# Fitting a nanobody to a Flavobacteriales endonuclease

The site on this putative endonuclease from Flavobacteriales posed a mixed chemical problem. Its strands exposed greasy and aromatic side chains, while nearby helices and loops carried charges and amides. A nanobody had to cover the former without leaving the latter buried and unpaired. Every structure and binding effect described here was predicted by computation, not measured.

Target sequence: MFYTYIIFSKTLNKYYTGSCENIENRLNDHLNSRSTYTKAAKDWIIVHFETFDSRALAVKREMEIKKKKSRKYIEYLISQNSYD

Starting nanobody: QWQLVESGGGLVQAGGSLRLSCTASGFTNGMNAGGWYRQTAGNEREWVAWIMLGGNTLYADSVKGRFTISRDNAKNTVYLQMNSLKPEDTAVYYCAAFGYDPELGENSLYWGQGTPVTVSS

Predicted complex (target, then binder):
């Protein structure tokens, strides 16, 4: 199982998008300042995730989200997870 | 006044159970996501369990099958049912919640003050 995920830091007021196979290890890396782009904060919390059968699909989705360069798009994805 | 109210921790024997709760006040439209991290004596923070408003959940491998996260949207509350507790589950458990803050006009994140859990052998 592979994941595309979005985390949020209140300290930075920023979203970060990533992908991984072992989401536990990856989130723990973010929490403990072991990732280059997210180590400026320790209050990262997951706010969105999507699951995929392959690494290639998860990476493709990560790059699609990053290519939008849009906070509004990220917040749209989060709101779709919130209510059906 | 935005707050998380945590409850349910304490001291329990190995193999026992505890239920943590975390209620978010001030999220008038409900929280988008919530869950727990824990911090052990070694100061490392570990992600434990997370739940989205739509019910999707994530668990750390170390707690899968033993812990269950759930939510009551009407009460803006998330619960962590912790069964088959082990001494390595001993930690301070921090609730976090993410949702729309109408005073800020944007999404925001809040952390609780932490709930100590001690599991004795």
């Amino acid at each position: 199982m592979f994941y595309t995920y979005i985390i949020f830091s209140k300290t930075l007021n920023k979203y970060y998008t990533g992908s991984c196979e072992n989401i536990e290890n990856r989130l723990n890396d973010h929490l403990n300042s072991r990732s280059t782009y997210t180590k400026a904060a320790k209050d990262w919390i997951i706010v969105h995730f999507e699951t995929f059968d392959s690494r290639a699909l998860a990476v493709k989705r990560e790059m699609e989200i990053k290519k939008k360069k849009s906070r509004k798009y990220i917040e749209y994805l989060i709101s779709q997870n919130s209510y059906d | 006044q935005w707050q998380l109210v945590e409850s349910g921790g304490g001291l329990v024997q190995a193999g026992g159970s505890l239920r943590l709760s975390c209620t978010a006040s001030g999220f008038t439209n409900g929280m988008n996501a919530g869950g727990w991290y824990r911090q052990t004596a070694g100061n490392e923070r570990e992600w434990v369990a997370w739940i989205m408003l739509g019910g999707n959940t994530l668990y750390a491998d170390s707690v899968k099958g033993r812990f269950t996260i759930s939510r009551d949207n009407a009460k803006n509350t998330v619960y962590l049912q912790m069964n088959s507790l082990k001494p390595e589950d001993t930690a301070v458990y921090y609730c976090a919640a993410f949702g729309y803050d109408p005073e800020l006009g944007e999404n925001s994140l809040y952390w609780g003050q932490g709930t100590p859990v001690t599991v004795s052998s």

Numbering runs sequentially along each chain, not by an antibody scheme. Initially, the binder's framework met the target helix around Asn28, its CDR2 loop lay over target Ile46, Val47 and Phe49, and its CDR3 loop reached target Phe8, Lys10 and Tyr15.

## 1. Positions 54 and 106

Changing glycine 54 to threonine and glutamate 106 to aspartate left computed binding about level with the start. Thr54 packed against target Asn81 but lost glycine's backbone hydrogen bond to it. Asp106 formed a salt bridge with target Arg71 while approaching the like-charged Glu75, so gains and costs may have cancelled.

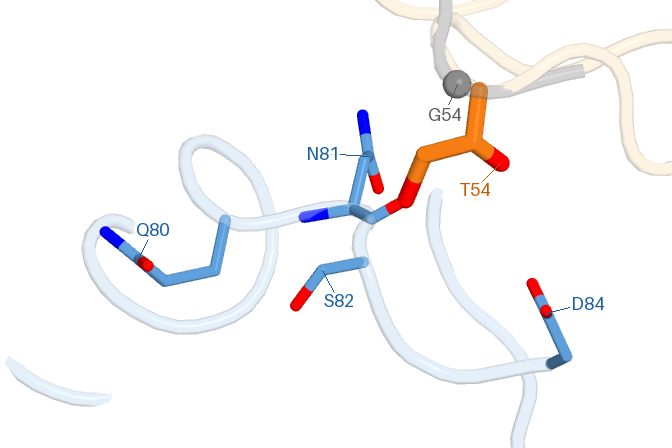
Glycine 54 (gray) to threonine (orange), with target Gln80, Asn81, Ser82 and Asp84 in blue. In every panel, a dashed line is a polar contact in that particular model; the text follows the consensus of the predictions, so the two can differ.

## 2. Positions 54, 98 and 110

Glycine 54 to alanine, phenylalanine 98 to arginine and tyrosine 110 to histidine together made little predicted difference. Arg98 gave up aromatic packing on target Phe8 and Tyr15 for a hydrogen bond to Tyr15 and a salt bridge with Glu75. Ala54 lost the bond to target Asn81, and His110 found no lasting partner.

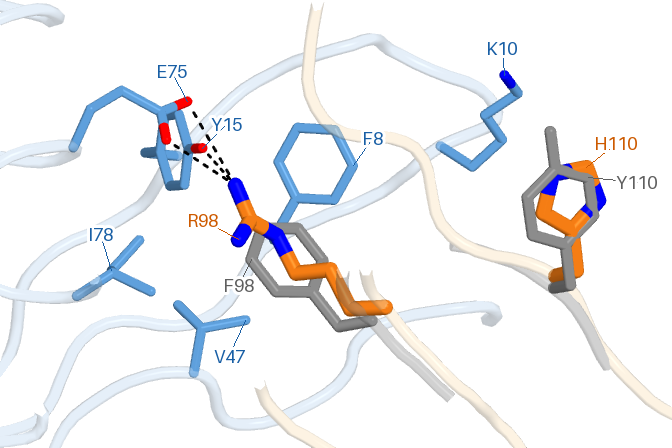
Phenylalanine 98 to arginine and tyrosine 110 to histidine, near target Phe8, Lys10, Tyr15 and Glu75.

## 3. Positions 56 and 98

With asparagine 56 and phenylalanine 98 both changed to isoleucine, the nanobody was less likely to bind, by the model. It could not be placed reliably, so its contacts were unknown. Asn56 had rested on target Phe49, and Phe98 had spanned target Phe8, Tyr15, Val47 and Ile78, perhaps too broad a patch for isoleucine.

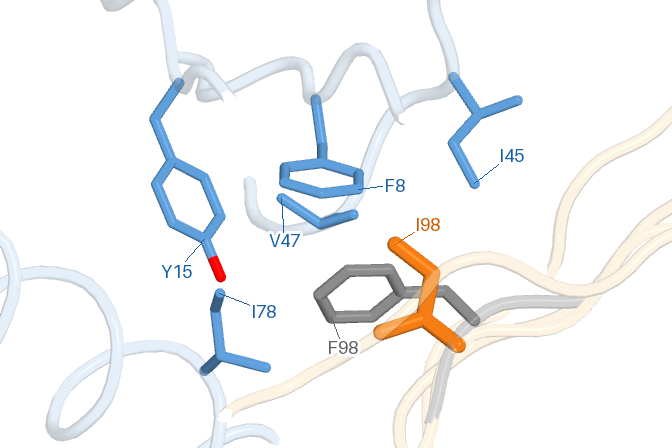
Phenylalanine 98 to isoleucine, among target Phe8, Tyr15, Val47 and Ile78.

## 4. Position 108

Serine 108 to proline was predicted to weaken binding. Serine had only grazed target Lys10, and the variant had no dependable placement. Proline restricts the backbone and may have distorted CDR3.

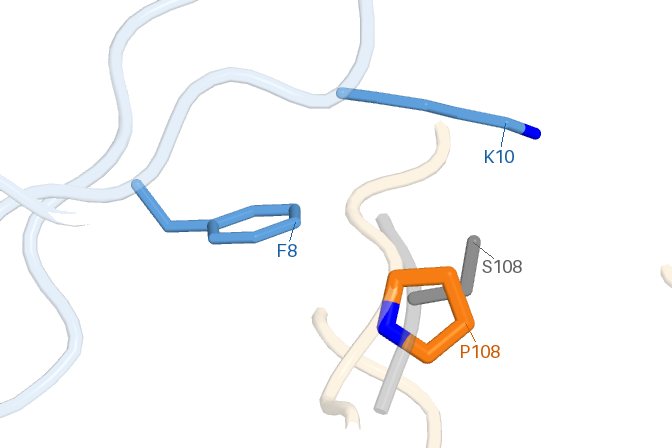
Serine 108 to proline, laid onto the earlier design's pose beside target Phe8 and Lys10.

## 5. Positions 32, 106 and 107

Asparagine 32 to tyrosine, glutamate 106 to leucine and asparagine 107 to leucine left computed binding much as before. Tyr32 reached target Ser79 as well as Ile78. Leu107 traded a hydrogen bond to target Tyr15 for packing against Glu75, while Leu106 made no steady contact.

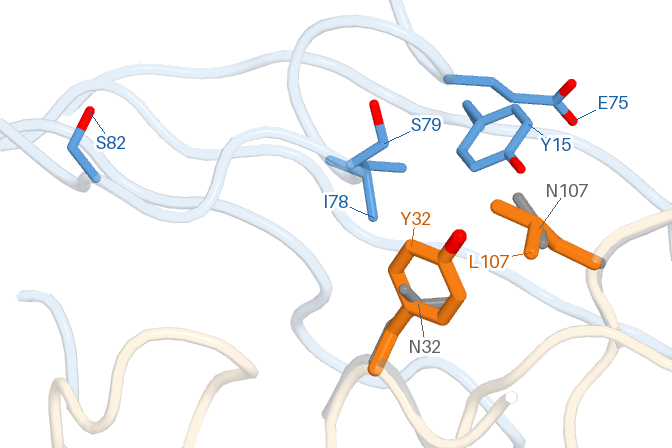
Asparagine 107 to leucine and asparagine 32 to tyrosine, near target Tyr15, Glu75, Ile78 and Ser79.

## 6. Position 53

Leucine 53 to glutamine had no clear effect on predicted binding. Leucine had leaned on target Ser82, whereas glutamine only brushed Asn81 and Tyr83, suggesting that the original contact contributed little.

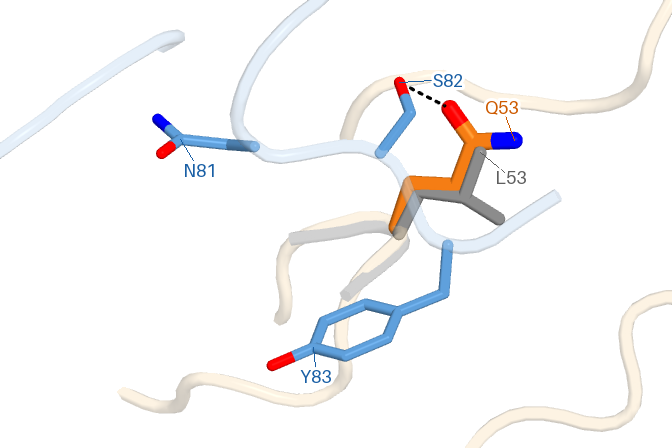
Leucine 53 to glutamine, beside target Asn81, Ser82 and Tyr83.

## 7. Positions 32 and 106

After asparagine 32 was changed to lysine and glutamate 106 to glutamine, computed binding went up, making this the best design so far. Lys32 kept the contact with target Ile78. Gln106 hydrogen-bonded to target Asn13, which glutamate had scarcely reached. An amide can donate as well as accept hydrogen bonds, which may have helped, but neither change was tested alone.

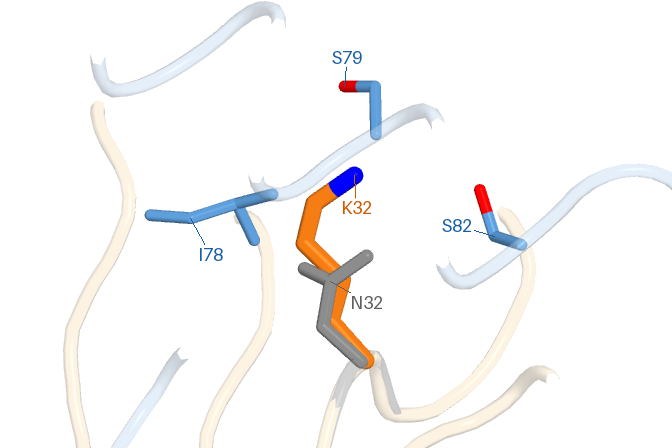
Asparagine 32 to lysine, beside target Ile78, Ser79 and Ser82.

## 8. Positions 32, 53 and 56

Lysine 32 to tyrosine, leucine 53 to arginine and asparagine 56 to glycine roughly matched variant 7 in computed binding. Tyr32 covered target Ile78 and Ser79, and Arg53 bonded to the latter's backbone. These contacts may have offset Gly56's withdrawal from target Phe49.

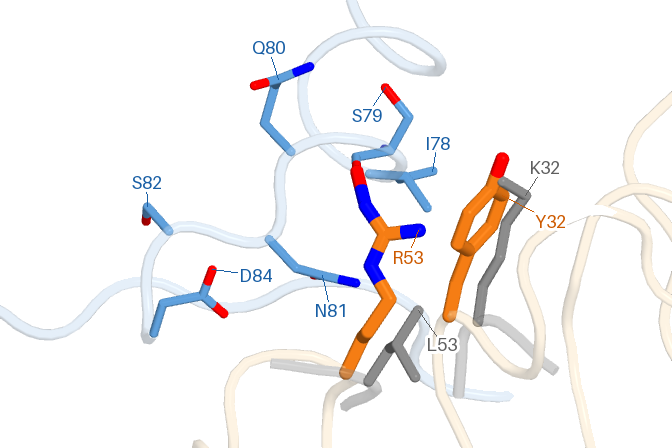
Lysine 32 to tyrosine and leucine 53 to arginine, near target Ile78, Ser79 and Ser82.

## 9. Position 108

Serine 108 to tyrosine lowered computed binding. The ring packed against target Phe8, Lys10 and Asn13, and Tyr108 bonded to the Lys10 backbone, but binder Leu109 lost its own backbone hydrogen bond to that lysine. The added contacts apparently did not repay the disturbance next door.

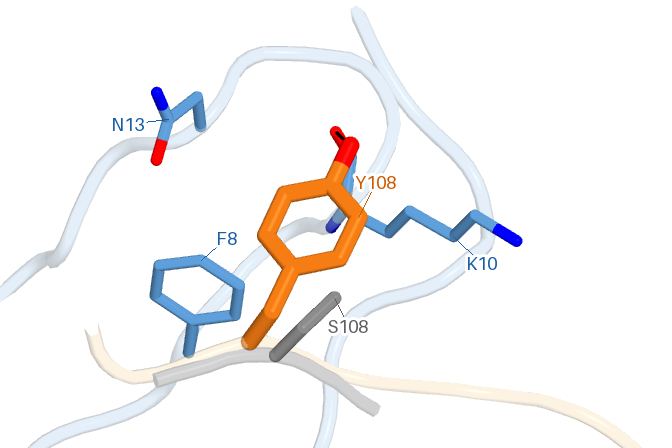
Serine 108 to tyrosine, among target Phe8, Lys10 and Asn13.

## 10. Positions 56 and 107

Changing asparagines 56 and 107 to serine made binding less likely, by the model. Ser56 hardly reached target Phe49, and Ser107 lost the hydrogen bond to target Tyr15. Serine, though also polar, was probably too short at one or both positions.

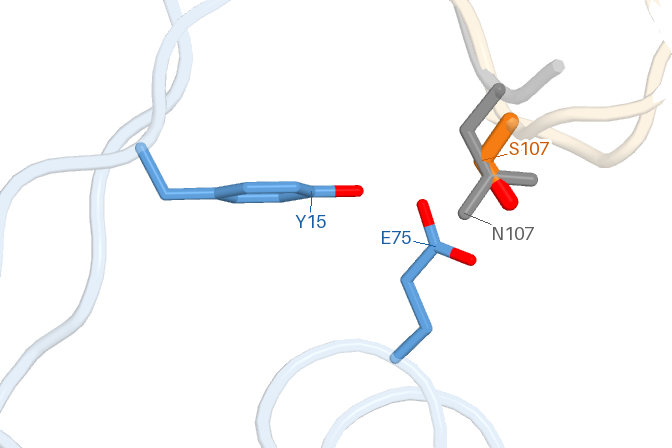
Asparagine 107 to serine, near target Tyr15 and Glu75.

## 11. Position 109

Leucine 109 to tyrosine was predicted to strengthen binding and was carried forward. Tyrosine preserved the packing on target Phe8, Lys10 and Ile45 and the backbone bond to Lys10, while adding a hydrogen bond to the backbone of target Asp43. Nearby packing also shifted, with binder Tyr37 meeting target Leu31. A ring tipped with a hydroxyl plausibly suited this greasy patch with its polar edge.

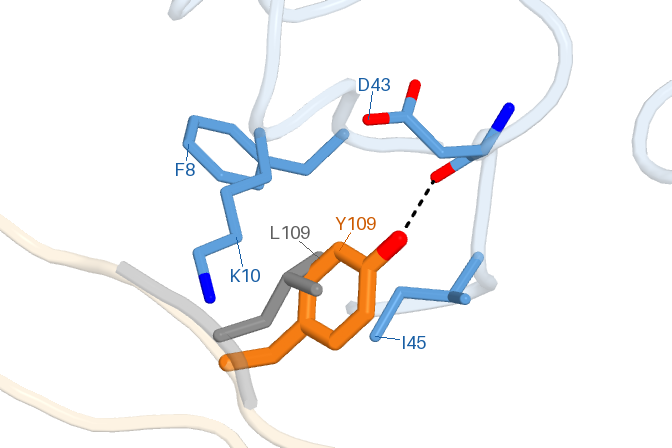
Leucine 109 to tyrosine, among target Phe8, Lys10, Asp43 and Ile45.

## 12. Positions 106, 108 and 109

Glutamine 106 to tyrosine, serine 108 to glycine and tyrosine 109 to phenylalanine sent computed binding far below that of variant 11. Phe109 packed widely, but the hydrogen bonds to target Asn13 and Asp43 disappeared, and binder Lys32 lost hold of target Ile78 and Ser79. Glycine may also have loosened the loop. No single change could be blamed.

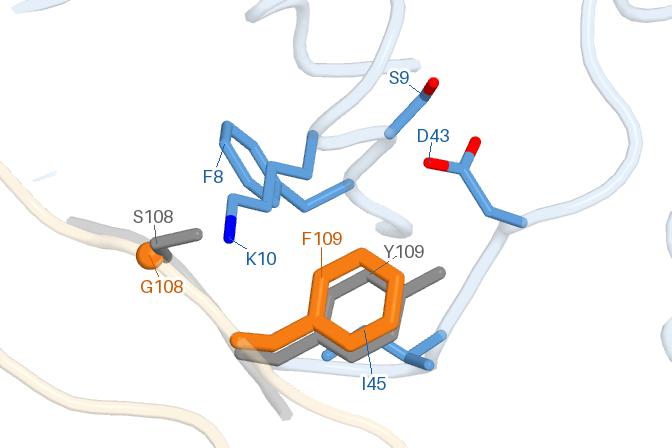
Tyrosine 109 to phenylalanine and serine 108 to glycine, near target Phe8, Lys10, Asp43 and Ile45.

## 13. Positions 50, 53 and 57

Tryptophan 50 to methionine, leucine 53 to threonine and threonine 57 to leucine raised computed binding, and all three entered the best design so far. Where tryptophan had packed on target Ile46, flexible methionine also reached Val47 and Phe49. Thr53 settled against target Ser82, while Leu57 stayed peripheral. The framework gained contacts with target Asn28, Lys42 and Ile46, suggesting a closer overall fit.

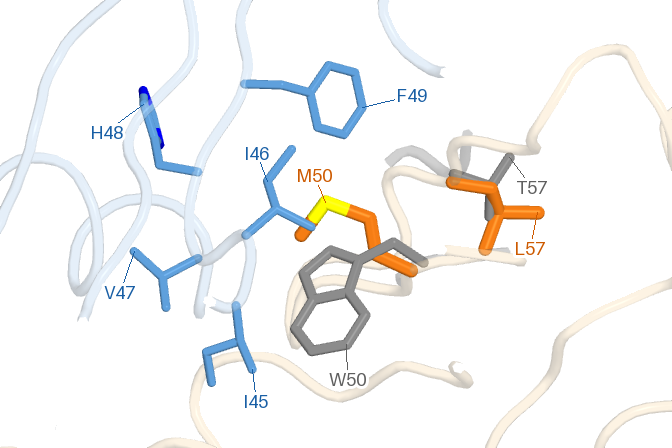
Tryptophan 50 to methionine and threonine 57 to leucine, near target Ile46, Val47 and Phe49.

## 14. Positions 33, 52 and 54

Alanine 33 to valine, methionine 52 to threonine and glycine 54 to histidine left predicted binding essentially unchanged. Val33 stayed on target Val47, and Thr52 kept target Phe49 but released His48 and Asn81. His54 bonded to the backbone of target Gln80, perhaps compensating for the lost bond to Asn81.

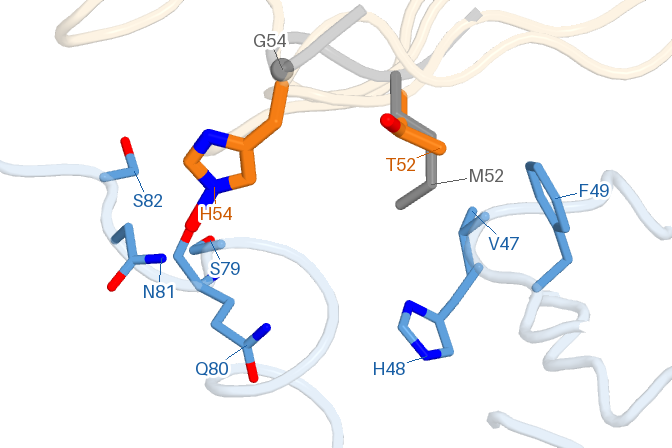
Methionine 52 to threonine and glycine 54 to histidine, near target Phe49, Gln80 and Asn81.

## 15. Positions 50, 52 and 53

With methionine 50 to tryptophan, methionine 52 to glutamine and threonine 53 to arginine, computed binding went down. Gln52 gained a hydrogen bond to the backbone of target Phe49, but Trp50 missed that residue and Arg53 left target Ser82. Framework contacts with target Asn28 and Lys42 gained in variant 13 vanished, possibly because the bulky tryptophan altered the fit.

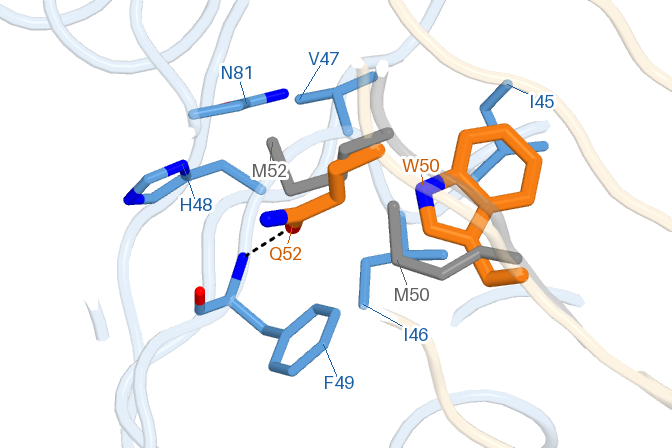
Methionine 52 to glutamine and methionine 50 to tryptophan, near target Ile46, Val47, Phe49 and Asn81.

## 16. Positions 52 and 107

Methionine 52 to asparagine and asparagine 107 to histidine left the nanobody about as likely to bind, by the model. Asn52 retained only the packing on target Asn81. His107 hydrogen-bonded to target Glu75 instead of Tyr15, apparently an acceptable exchange.

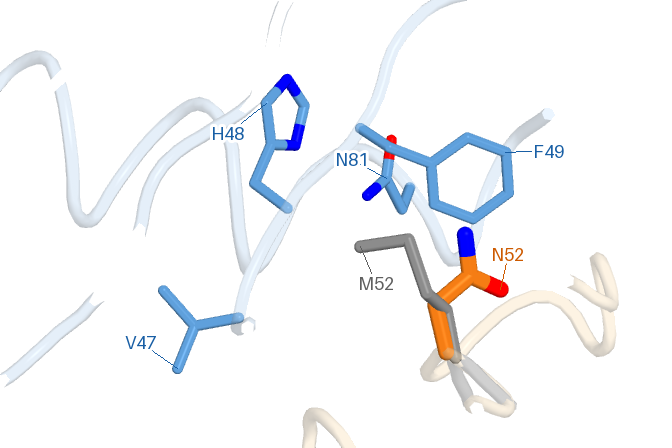
Methionine 52 to asparagine, near target His48, Phe49 and Asn81.

## What this target wants from a binder

Variant 13 was the best overall and, by the model, far more likely to bind than the start. It carried Lys32, Met50, Thr53, Leu57, Gln106 and Tyr109.

Final nanobody: QWQLVESGGGLVQAGGSLRLSCTASGFTNGMKAGGWYRQTAGNEREWVAMIMTGGNLLYADSVKGRFTISRDNAKNTVYLQMNSLKPEDTAVYYCAAFGYDPELGQNSYYWGQGTPVTVSS

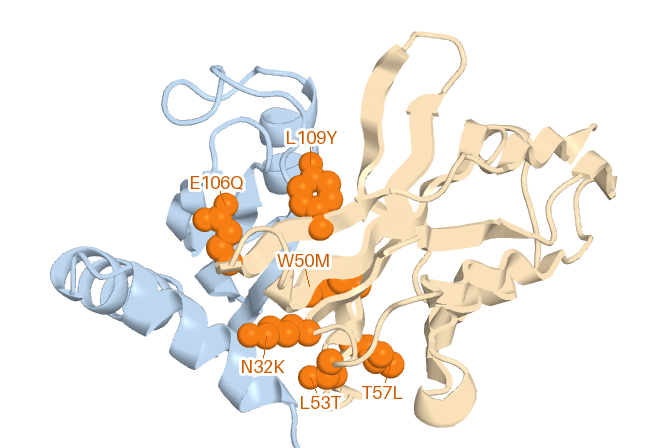
The final complex, with the target pale blue, the binder pale orange and side chains that differ from the start as orange spheres.

The predictions favored hydrophobic cover for the target's strands, edged with hydrogen bonds. Binder Met50, Leu58 and Phe98 supplied much of that cover, while framework Glu44, Arg45 and Trp47, never varied, held the helix and adjoining loop. The clearest preference was for tyrosine at binder position 109, combining a ring with a hydrogen-bond donor. Grouped changes also pointed to a flexible hydrophobic side chain at 50, lysine at 32 and a neutral amide at 106. Binder positions 52 to 54 accepted varied chemistry.

The predictions disfavored proline or a bulky ring at binder position 108, shortening 56 and 107 together, and paired isoleucines at 56 and 98. Around position 109 especially, they favored keeping existing hydrogen bonds over adding packing at their expense.